Nanobody against a bacterial Smr domain-containing protein: what each mutant does at the interface

The target is an Smr domain-containing protein from bacteria, and the sequence here may be just one domain of it. The binder is a nanobody, a single antibody domain that reaches its target mostly through three loops, CDR1 to CDR3. Everything below, structures and binding outcomes alike, comes from computer prediction, not from the bench.

Target: MKPNIISIDLHIEKIAKGYRSFAPADSLIYQLELFERTLQSNRFNKGKKIDFVHGSGKGTLRTELIKMLQQKFPGFIYEDAPFATYGYQGALRVTIR

The site is mostly helix surface. A25, L28, I29 and L32 give it a greasy strip, and acidic residues (D26, E33, E36, E64) surround that strip. R37, Q40, M68 and K72 add positive, polar and greasy spots, while K17, F22 and F73 come in from loops.

Starting binder: QVQLVESGGRLVQTGGSLRLSCAASGDTPSIRTMGWFRQAPGKEREFVAAILLLLGTTYYADSVAGRFTISRDNAKNTVALQMNSLKPEDTAIYYCAARVFRDRDTFYYYWGQGTQVTVSS

Modelled complex:
Amino acid sequence: MKPNIISIDLHIEKIAKGYRSFAPADSLIYQLELFERTLQSNRFNKGKKIDFVHGSGKGTLRTELIKMLQQKFPGFIYEDAPFATYGYQGALRVTIR
Amino acid sequence: QVQLVESGGRLVQTGGSLRLSCAASGDTPSIRTMGWFRQAPGKEREFVAAILLLLGTTYYADSVAGRFTISRDNAKNTVALQMNSLKPEDTAIYYCAARVFRDRDTFYYYWGQGTQVTVSS
Repeated sequence: MKPNIISIDLHIEKIAKGYRSFAPADSLIYQLELFERTLQSNRFNKGKKIDFVHGSGKGTLRTELIKMLQQKFPGFIYEDAPFATYGYQGALRVTIR
Repeated sequence: QVQLVESGGRLVQTGGSLRLSCAASGDTPSIRTMGWFRQAPGKEREFVAAILLLLGTTYYADSVAGRFTISRDNAKNTVALQMNSLKPEDTAIYYCAARVFRDRDTFYYYWGQGTQVTVSS
């Protein structure tokens, strides 16, 4: 039986109650705040894998998630999550190290 | 209730540098993110830079990336915007902003009064 991998959907309408009033920069900042807090909260769970759904159409969120990983979590491993589950570059799999 | 006071806006030459500061007071533990927006005459207010206070993660608008640096000063509840290689198109009123979360899903912006930055040729 394979390990359970947690999936967190970062689409703004899934994570923010008042998202309809957000400007584009507001949405991105909110998504980055959640991503940062989630990784920080799990920083001692070595080996844990988390899939962060960011969508495939824009690429801006994916780019910023990777920048944060490189700058604030340099030991963590990341890769695109399985195509069969999330589509082409639809989610980022992060391994806590 | 959060109060924000900006300082540092002035006239500078193209290619020059300028440092803006923003001091927060009031319910400062509730602030999760601070940042800067700007508004030029006849344009919509636009995002410039933000710093997420949990780990100091920064994010910049493409138009200022590599030239501007947002940082948290040693004094608590103060953020700064270091602006280098200034261009005439950076001319605007710069507003400090603080994002405060009341619930897990809702937030407010608190805004400063603005400080004028003018970049001359």

In the starting model, CDR2 covers much of the helix surface with L52, L54, L55, T57 and Y59. CDR3 brings R99, F101, D105 and F107, CDR1 adds T33, and F47 from the framework rests against A25 and I29. This starting binder is the first template. Each mutant is compared with the current template and replaces it only if it is predicted to be better.

1. The first mutant carries two replacements, L55F in CDR2 and D105S in CDR3. After L55F and D105S, the predicted affinity for the target is far lower, so the template stays. In the template, L55 nestles against E36, Q40 and F73, and its backbone hydrogen-bonds to K72; D105 lies against K17. The model can't place the mutant reliably, so neither new contact can be read. Phenylalanine may be too bulky for the L55 spot, and serine gives up a negative charge beside a lysine, but the pair can't be split.

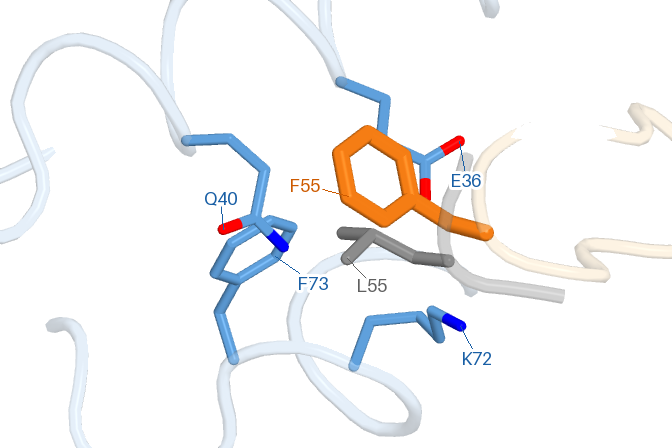
L55F close-up, with the old side chain in gray, the new one in orange and the target's E36, Q40, K72 and F73 in blue. Throughout, dashed lines are the polar contacts of just the one model drawn; a bond that most other predictions lack is treated as absent in the text.

2. Next is L54F, one position earlier in CDR2. So, the L54F mutant versus the template: the mutant is predicted to bind far weaker, and the template is unchanged. L54 sits against the target's E36, R37 and Q40. With phenylalanine there, the model no longer settles on a trustworthy position for the binder. Both side chains are greasy, so the likelier problem is the size and flat shape of the ring.

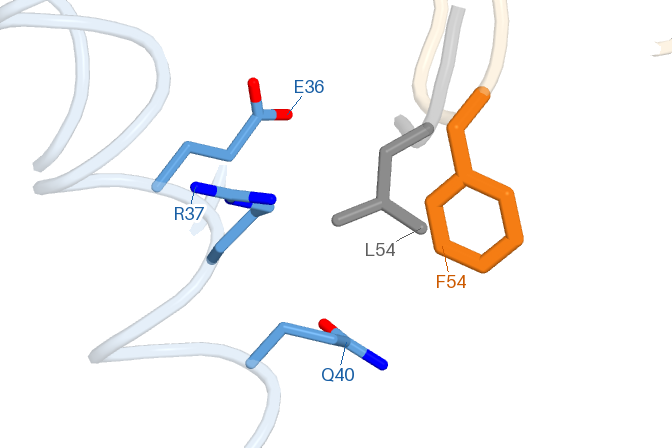
L54F close-up, with the target's E36, R37 and Q40.

3. This mutant goes back to position 55 with L55H. According to the prediction, L55H makes the binder much worse at holding the target, and the template stays. The leucine's contacts with E36, Q40 and F73 have no dependable counterpart, because the mutant's pose is uncertain. Histidine is a polar ring, probably a poor stand-in for a compact greasy side chain.

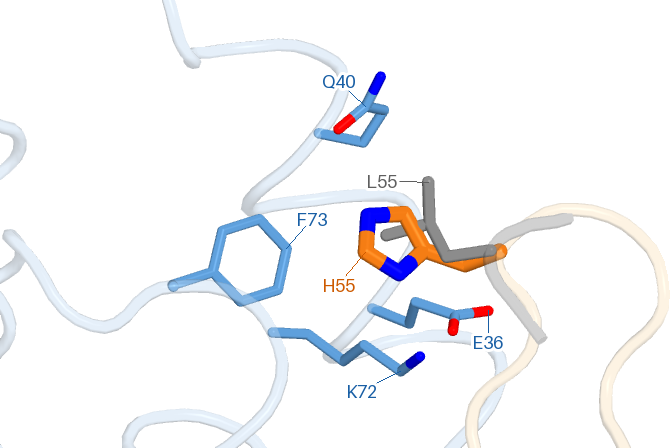
L55H close-up, with the mutant laid onto the earlier design's pose and the target's E36, Q40, K72 and F73 drawn.

4. L52R changes the first of the three CDR2 leucines. After L52R, the predicted affinity for the target is far lower, and the template holds. L52 touches L32, E33 and E36. On paper an arginine could pair with those two acids, but the model gives no reliable placement that shows it doing so. The probable cost is a long charged chain where leucine had greasy contact with L32.

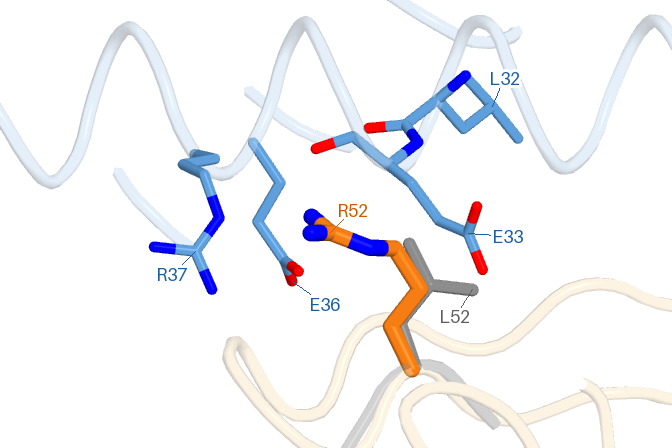
L52R close-up, with the mutant laid onto the earlier design's pose and the target's L32, E33, E36 and R37 drawn.

5. L55S tries a small polar side chain at position 55. So, the L55S mutant versus the template: the mutant is predicted to bind far weaker, and nothing is carried forward. Serine is too short and too polar to fill leucine's place against E36, Q40 and F73, which probably matters here. The mutant's own contacts can't be trusted, so that remains an inference.

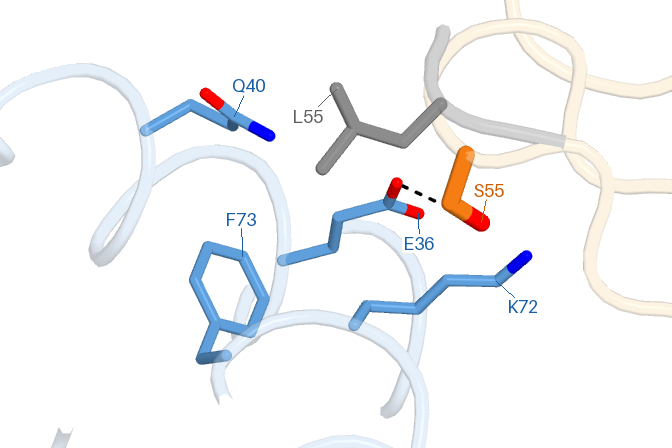
L55S close-up, with the target's E36, Q40, K72 and F73.

6. L55T is a little larger than serine and has a methyl group. According to the prediction, L55T makes the binder much worse at holding the target, so the template still has L55. Again the modelled pose is too uncertain to read. Threonine has some greasy surface, but less than leucine, and it adds a hydroxyl; that shortfall is the simplest explanation.

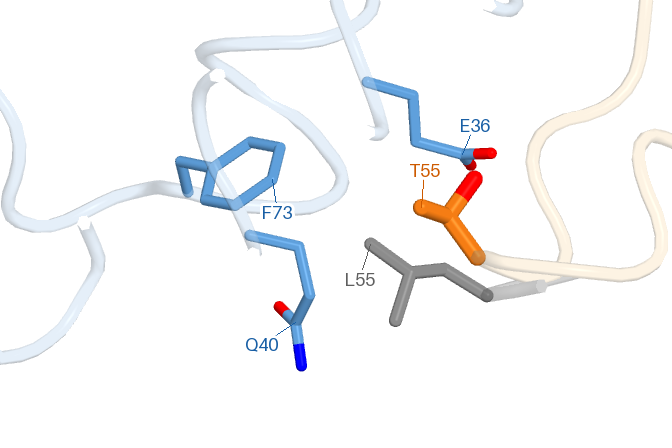
L55T close-up, with the mutant laid onto the earlier design's pose and the target's E36, Q40 and F73 drawn.

7. G56S moves to the neighboring CDR2 glycine. After G56S, the predicted affinity for the target is about the same, and the template is kept. G56 only grazes E36 and K72, and the new serine only grazes K72. Elsewhere, R99 in CDR3 loses its salt bridge with D26. A small side chain at the edge of the contact probably changes little, though the contacts don't show what offsets the lost salt bridge.

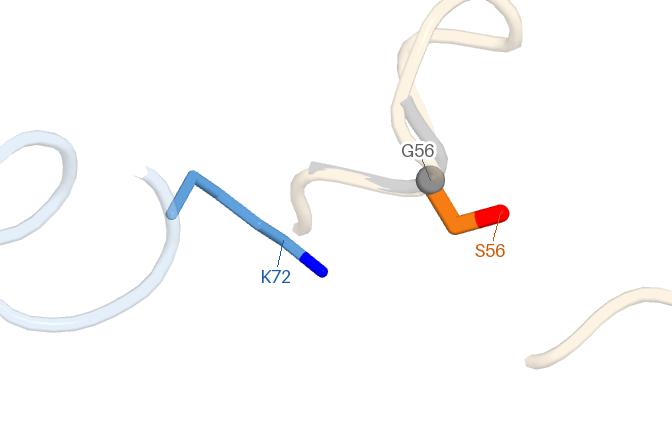
G56S close-up, with the target's K72.

8. This mutant combines T33G in CDR1 with G56Y in CDR2. So, the double mutant T33G, G56Y versus the template: the mutant is predicted to bind far weaker, and neither replacement is kept. T33 hydrogen-bonds to the target's E33, and glycine has no side chain to do that. Tyrosine, meanwhile, puts a large ring where there was none. Either could hurt, and with no dependable pose the two can't be told apart.

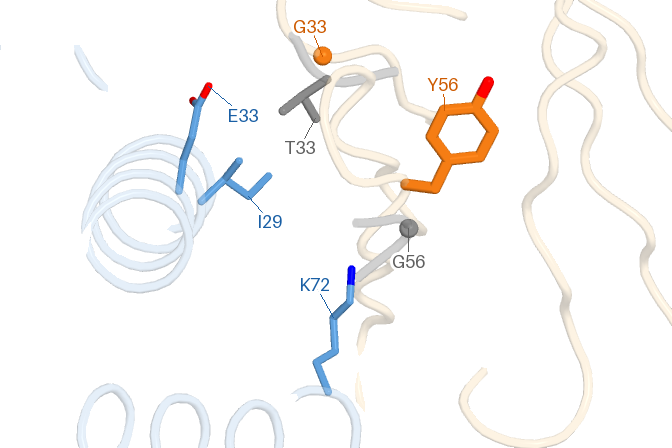
Close-up of T33G and G56Y, with the target's I29, E33 and K72.

9. D105W puts a big aromatic into CDR3. According to the prediction, D105W makes the binder worse at holding the target, a plain loss rather than a large one, and the template stays. D105 lies against K17, a negative side chain beside a positive one. Tryptophan has no charge to offer that lysine, which may be the reason, but its modelled position isn't firm enough to confirm it.

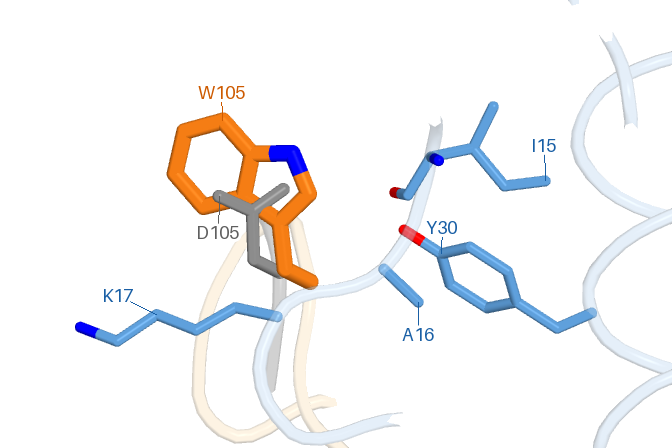
D105W close-up, with the target's I15, A16, K17 and Y30.

10. L55P tests a rigid residue at position 55. After L55P, the predicted affinity for the target is far lower, and the template is unchanged. Besides its side-chain contacts, L55 makes a hydrogen bond to K72 through its backbone. Proline restricts the backbone and lacks the usual backbone N–H, so it may disturb the loop itself. The uncertain pose leaves that unproven.

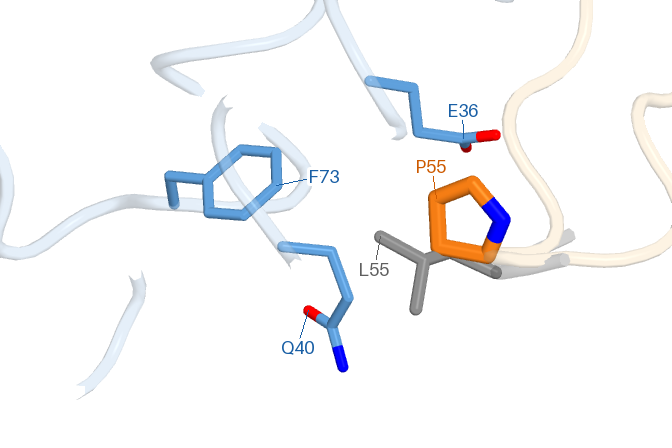
L55P close-up, with the mutant laid onto the earlier design's pose and the target's E36, Q40 and F73 drawn.

11. Two CDR2 replacements come together here, L54Y and G56N. So, the double mutant L54Y, G56N versus the template: the mutant is predicted to bind far weaker, and neither change is carried forward. L54 rests against E36, R37 and Q40, while G56 has only marginal contact. Tyrosine is another large ring at position 54, so bulk is a fair suspect, but the asparagine can't be cleared and the pose is unreliable.

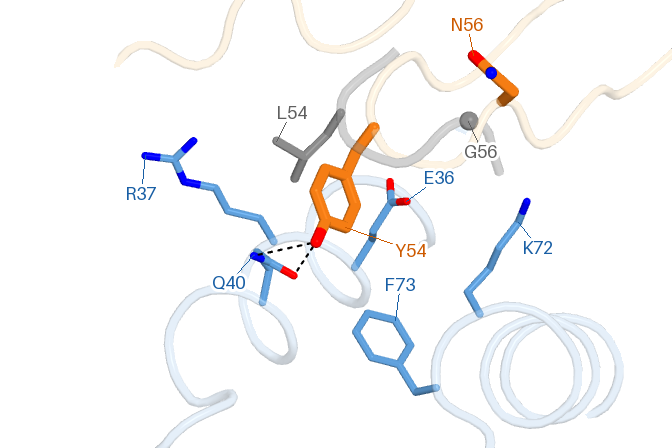
Close-up of L54Y and G56N, with the target's E36, R37, Q40, K72 and F73.

12. This mutant pairs P29S in CDR1 with Y108F in CDR3. According to the prediction, P29S and Y108F together make the binder much better at holding the target, so both go into the new template. Neither position has a steady contact with the target before or after, so the contacts don't explain the gain. An effect on the shape of the loops is possible, but nothing here shows it or says which replacement matters.

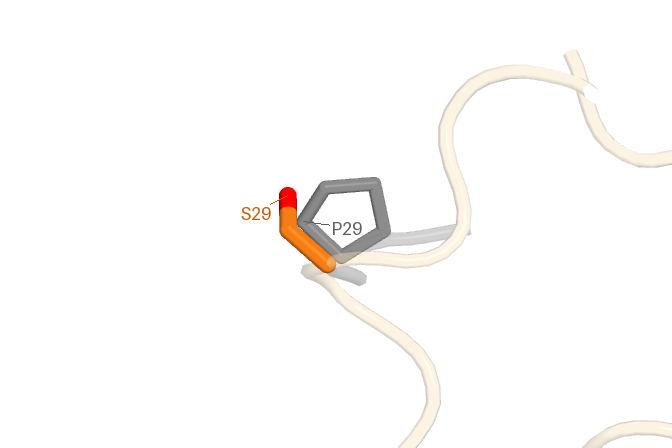
P29S close-up, with no target residue near enough to be drawn.

13. On the new template, L55E puts a negative charge at position 55. After L55E, the predicted affinity for the target is far lower, and the template keeps its leucine. In this template L55 touches E36, Q40, K72 and F73, and its backbone still hydrogen-bonds to K72. Glutamate might suit K72, but it would also sit near the acidic E36 and give up greasy contact. The mutant has no trustworthy pose to settle the point.

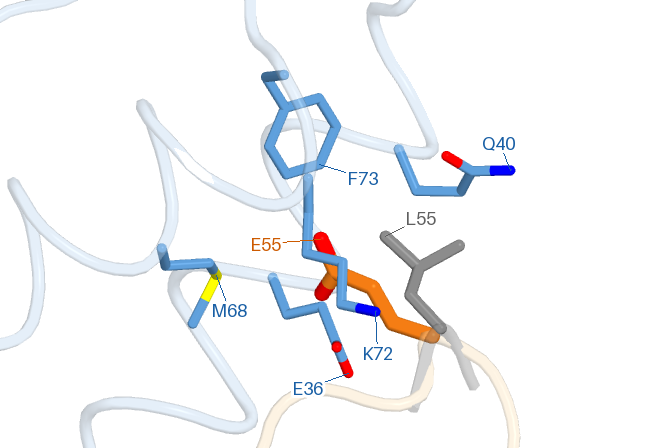
L55E close-up, with the mutant laid onto the earlier design's pose and the target's E36, Q40, M68, K72 and F73 drawn.

14. Y59K replaces the tyrosine at the end of CDR2. So, the Y59K mutant versus the template: the mutant is predicted to bind far weaker, and Y59 stays. Y59 lies against L28, L32 and E64. The lysine does form a salt bridge with E64, but its contacts with the two leucines are gone. One new charge pair apparently doesn't make up for that lost greasy contact.

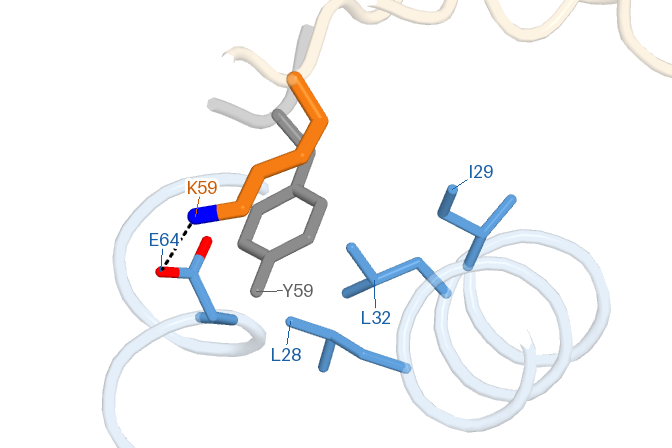
Y59K close-up, with the target's L28, I29, L32 and E64.

15. Y59F comes with T106R in CDR3. According to the prediction, Y59F and T106R together make the binder much worse at holding the target, and the template is unchanged. F59 keeps L32 and picks up M68, but loses L28 and E64. Position 106 only brushes Y30, before and after. Losing the tyrosine's polar hydroxyl may matter near E64, but the added arginine could also be to blame.

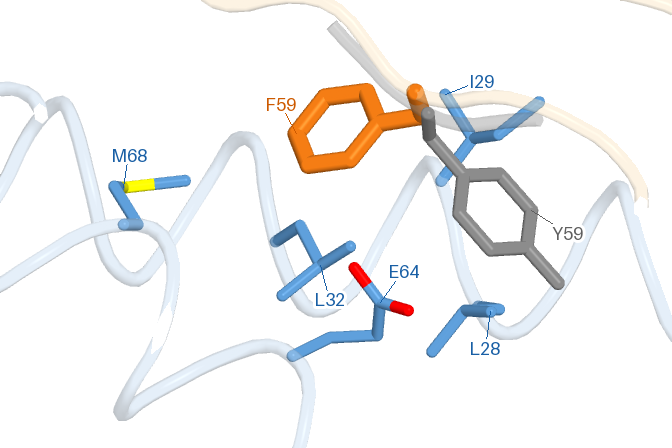
Y59F close-up, with the target's L28, I29, L32, E64 and M68.

16. F101G strips a CDR3 position down to glycine. After F101G, the predicted affinity for the target is higher, and G101 joins the template. F101 has only slight contact with Y30 in this template, and G101 has none that is steady. T33 gains contact with I29, while R99 loses both its salt bridge with D26 and its contact with I29. F101 probably had little to lose, but the contacts don't account for the improvement.

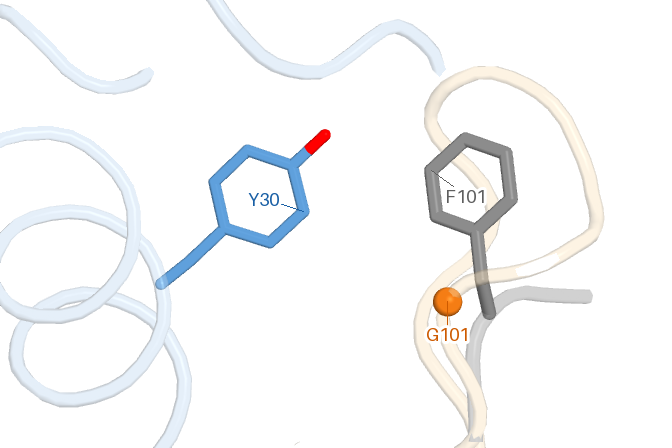
F101G close-up, with the target's Y30.

17. S30R adds a positive charge in CDR1. So, the S30R mutant versus the template: the mutant is predicted to bind tighter, and R30 is carried forward. Neither the serine nor the arginine has a steady contact with the target. The site has several acidic residues, so a general charge attraction is conceivable, but no contact supports it.

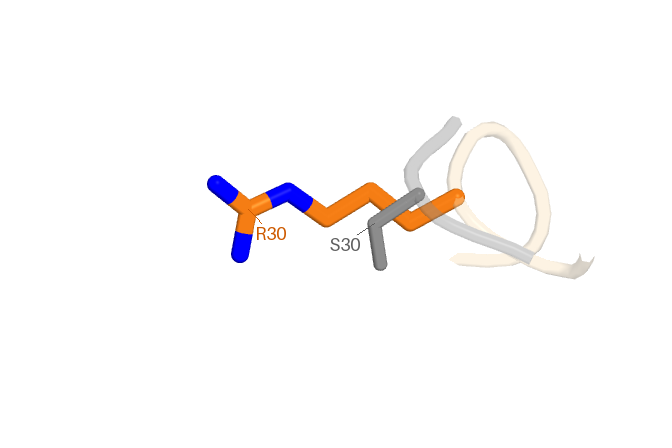
S30R close-up, with no target residue near enough to be drawn.

18. This mutant joins L52I in CDR2 with D105N in CDR3. According to the prediction, L52I and D105N together make the binder much worse at holding the target, so neither is kept. I52 holds L32 and E33 but loses E36. At 105, a backbone hydrogen bond to S21 gives way to one with the backbone of K17. L55 gains a backbone hydrogen bond to E36 and Y59 gains contact with I29, while R99 loses E33 and F108 loses I29. Isoleucine's different shape may fit less well, but the pair can't be separated.

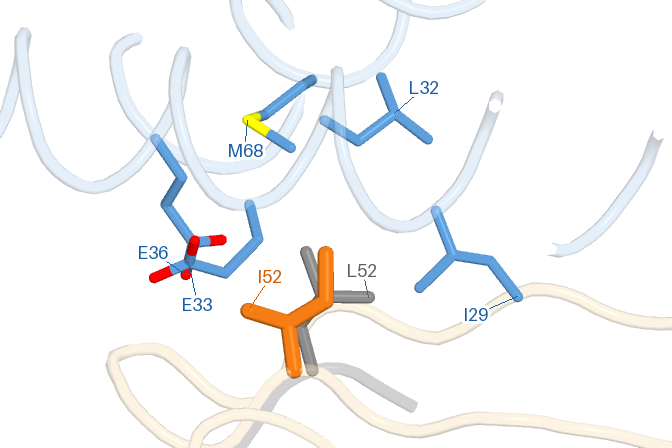
L52I close-up, with the target's I29, L32, E33, E36 and M68.

The best design overall is therefore the template with P29S, Y108F, F101G and S30R, and it is predicted to bind far tighter than the starting binder.

Final binder: QVQLVESGGRLVQTGGSLRLSCAASGDTSRIRTMGWFRQAPGKEREFVAAILLLLGTTYYADSVAGRFTISRDNAKNTVALQMNSLKPEDTAIYYCAARVGRDRDTFFYYWGQGTQVTVSS

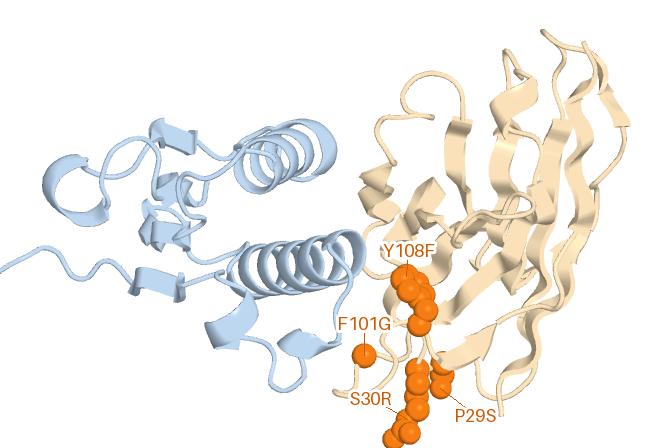
The whole final complex, with the target in pale blue, the binder in pale orange and the side chains that differ from the start as orange spheres.

What does this target want from a binder? The predictions favor a greasy CDR2 surface with leucine at 52, 54 and 55. Position 55 is the clearest case: H, S, T, P and E all fail there on their own, and F fails alongside D105S. At 54, the larger ring of F is costly, and Y does no better alongside G56N. At 52, R is a poor choice, and I is doubtful because it was only tried with D105N.

Y59 is best left as tyrosine, since it combines greasy contact with L28 and a place beside E64. Lysine loses there despite its salt bridge, while the case against phenylalanine is clouded by T106R. G56 accepts serine; larger residues there are unproven. T33, which hydrogen-bonds to E33 and touches I29, looks worth keeping, though its glycine mutant also carried G56Y. D105 is safest as aspartate: W is worse alone, and S and N fail only in company.

Several other contacts were never tested directly. In the final model, F47 and A50 meet I29, T57 hydrogen-bonds to E36, R99 forms a salt bridge with E33, and F107 fills the area around F22, D26, I29 and Y30. They suggest greasy or aromatic side chains for the I29 and F22 area and a positive one facing E33.

The gains come from places with little or no direct contact: G at 101, R at 30, and the S29 and F108 pair. So the predictions favor leaving the CDR2 leucines alone and looking for improvements around the edges, while avoiding bulk, charge or polar swaps in the leucine patch.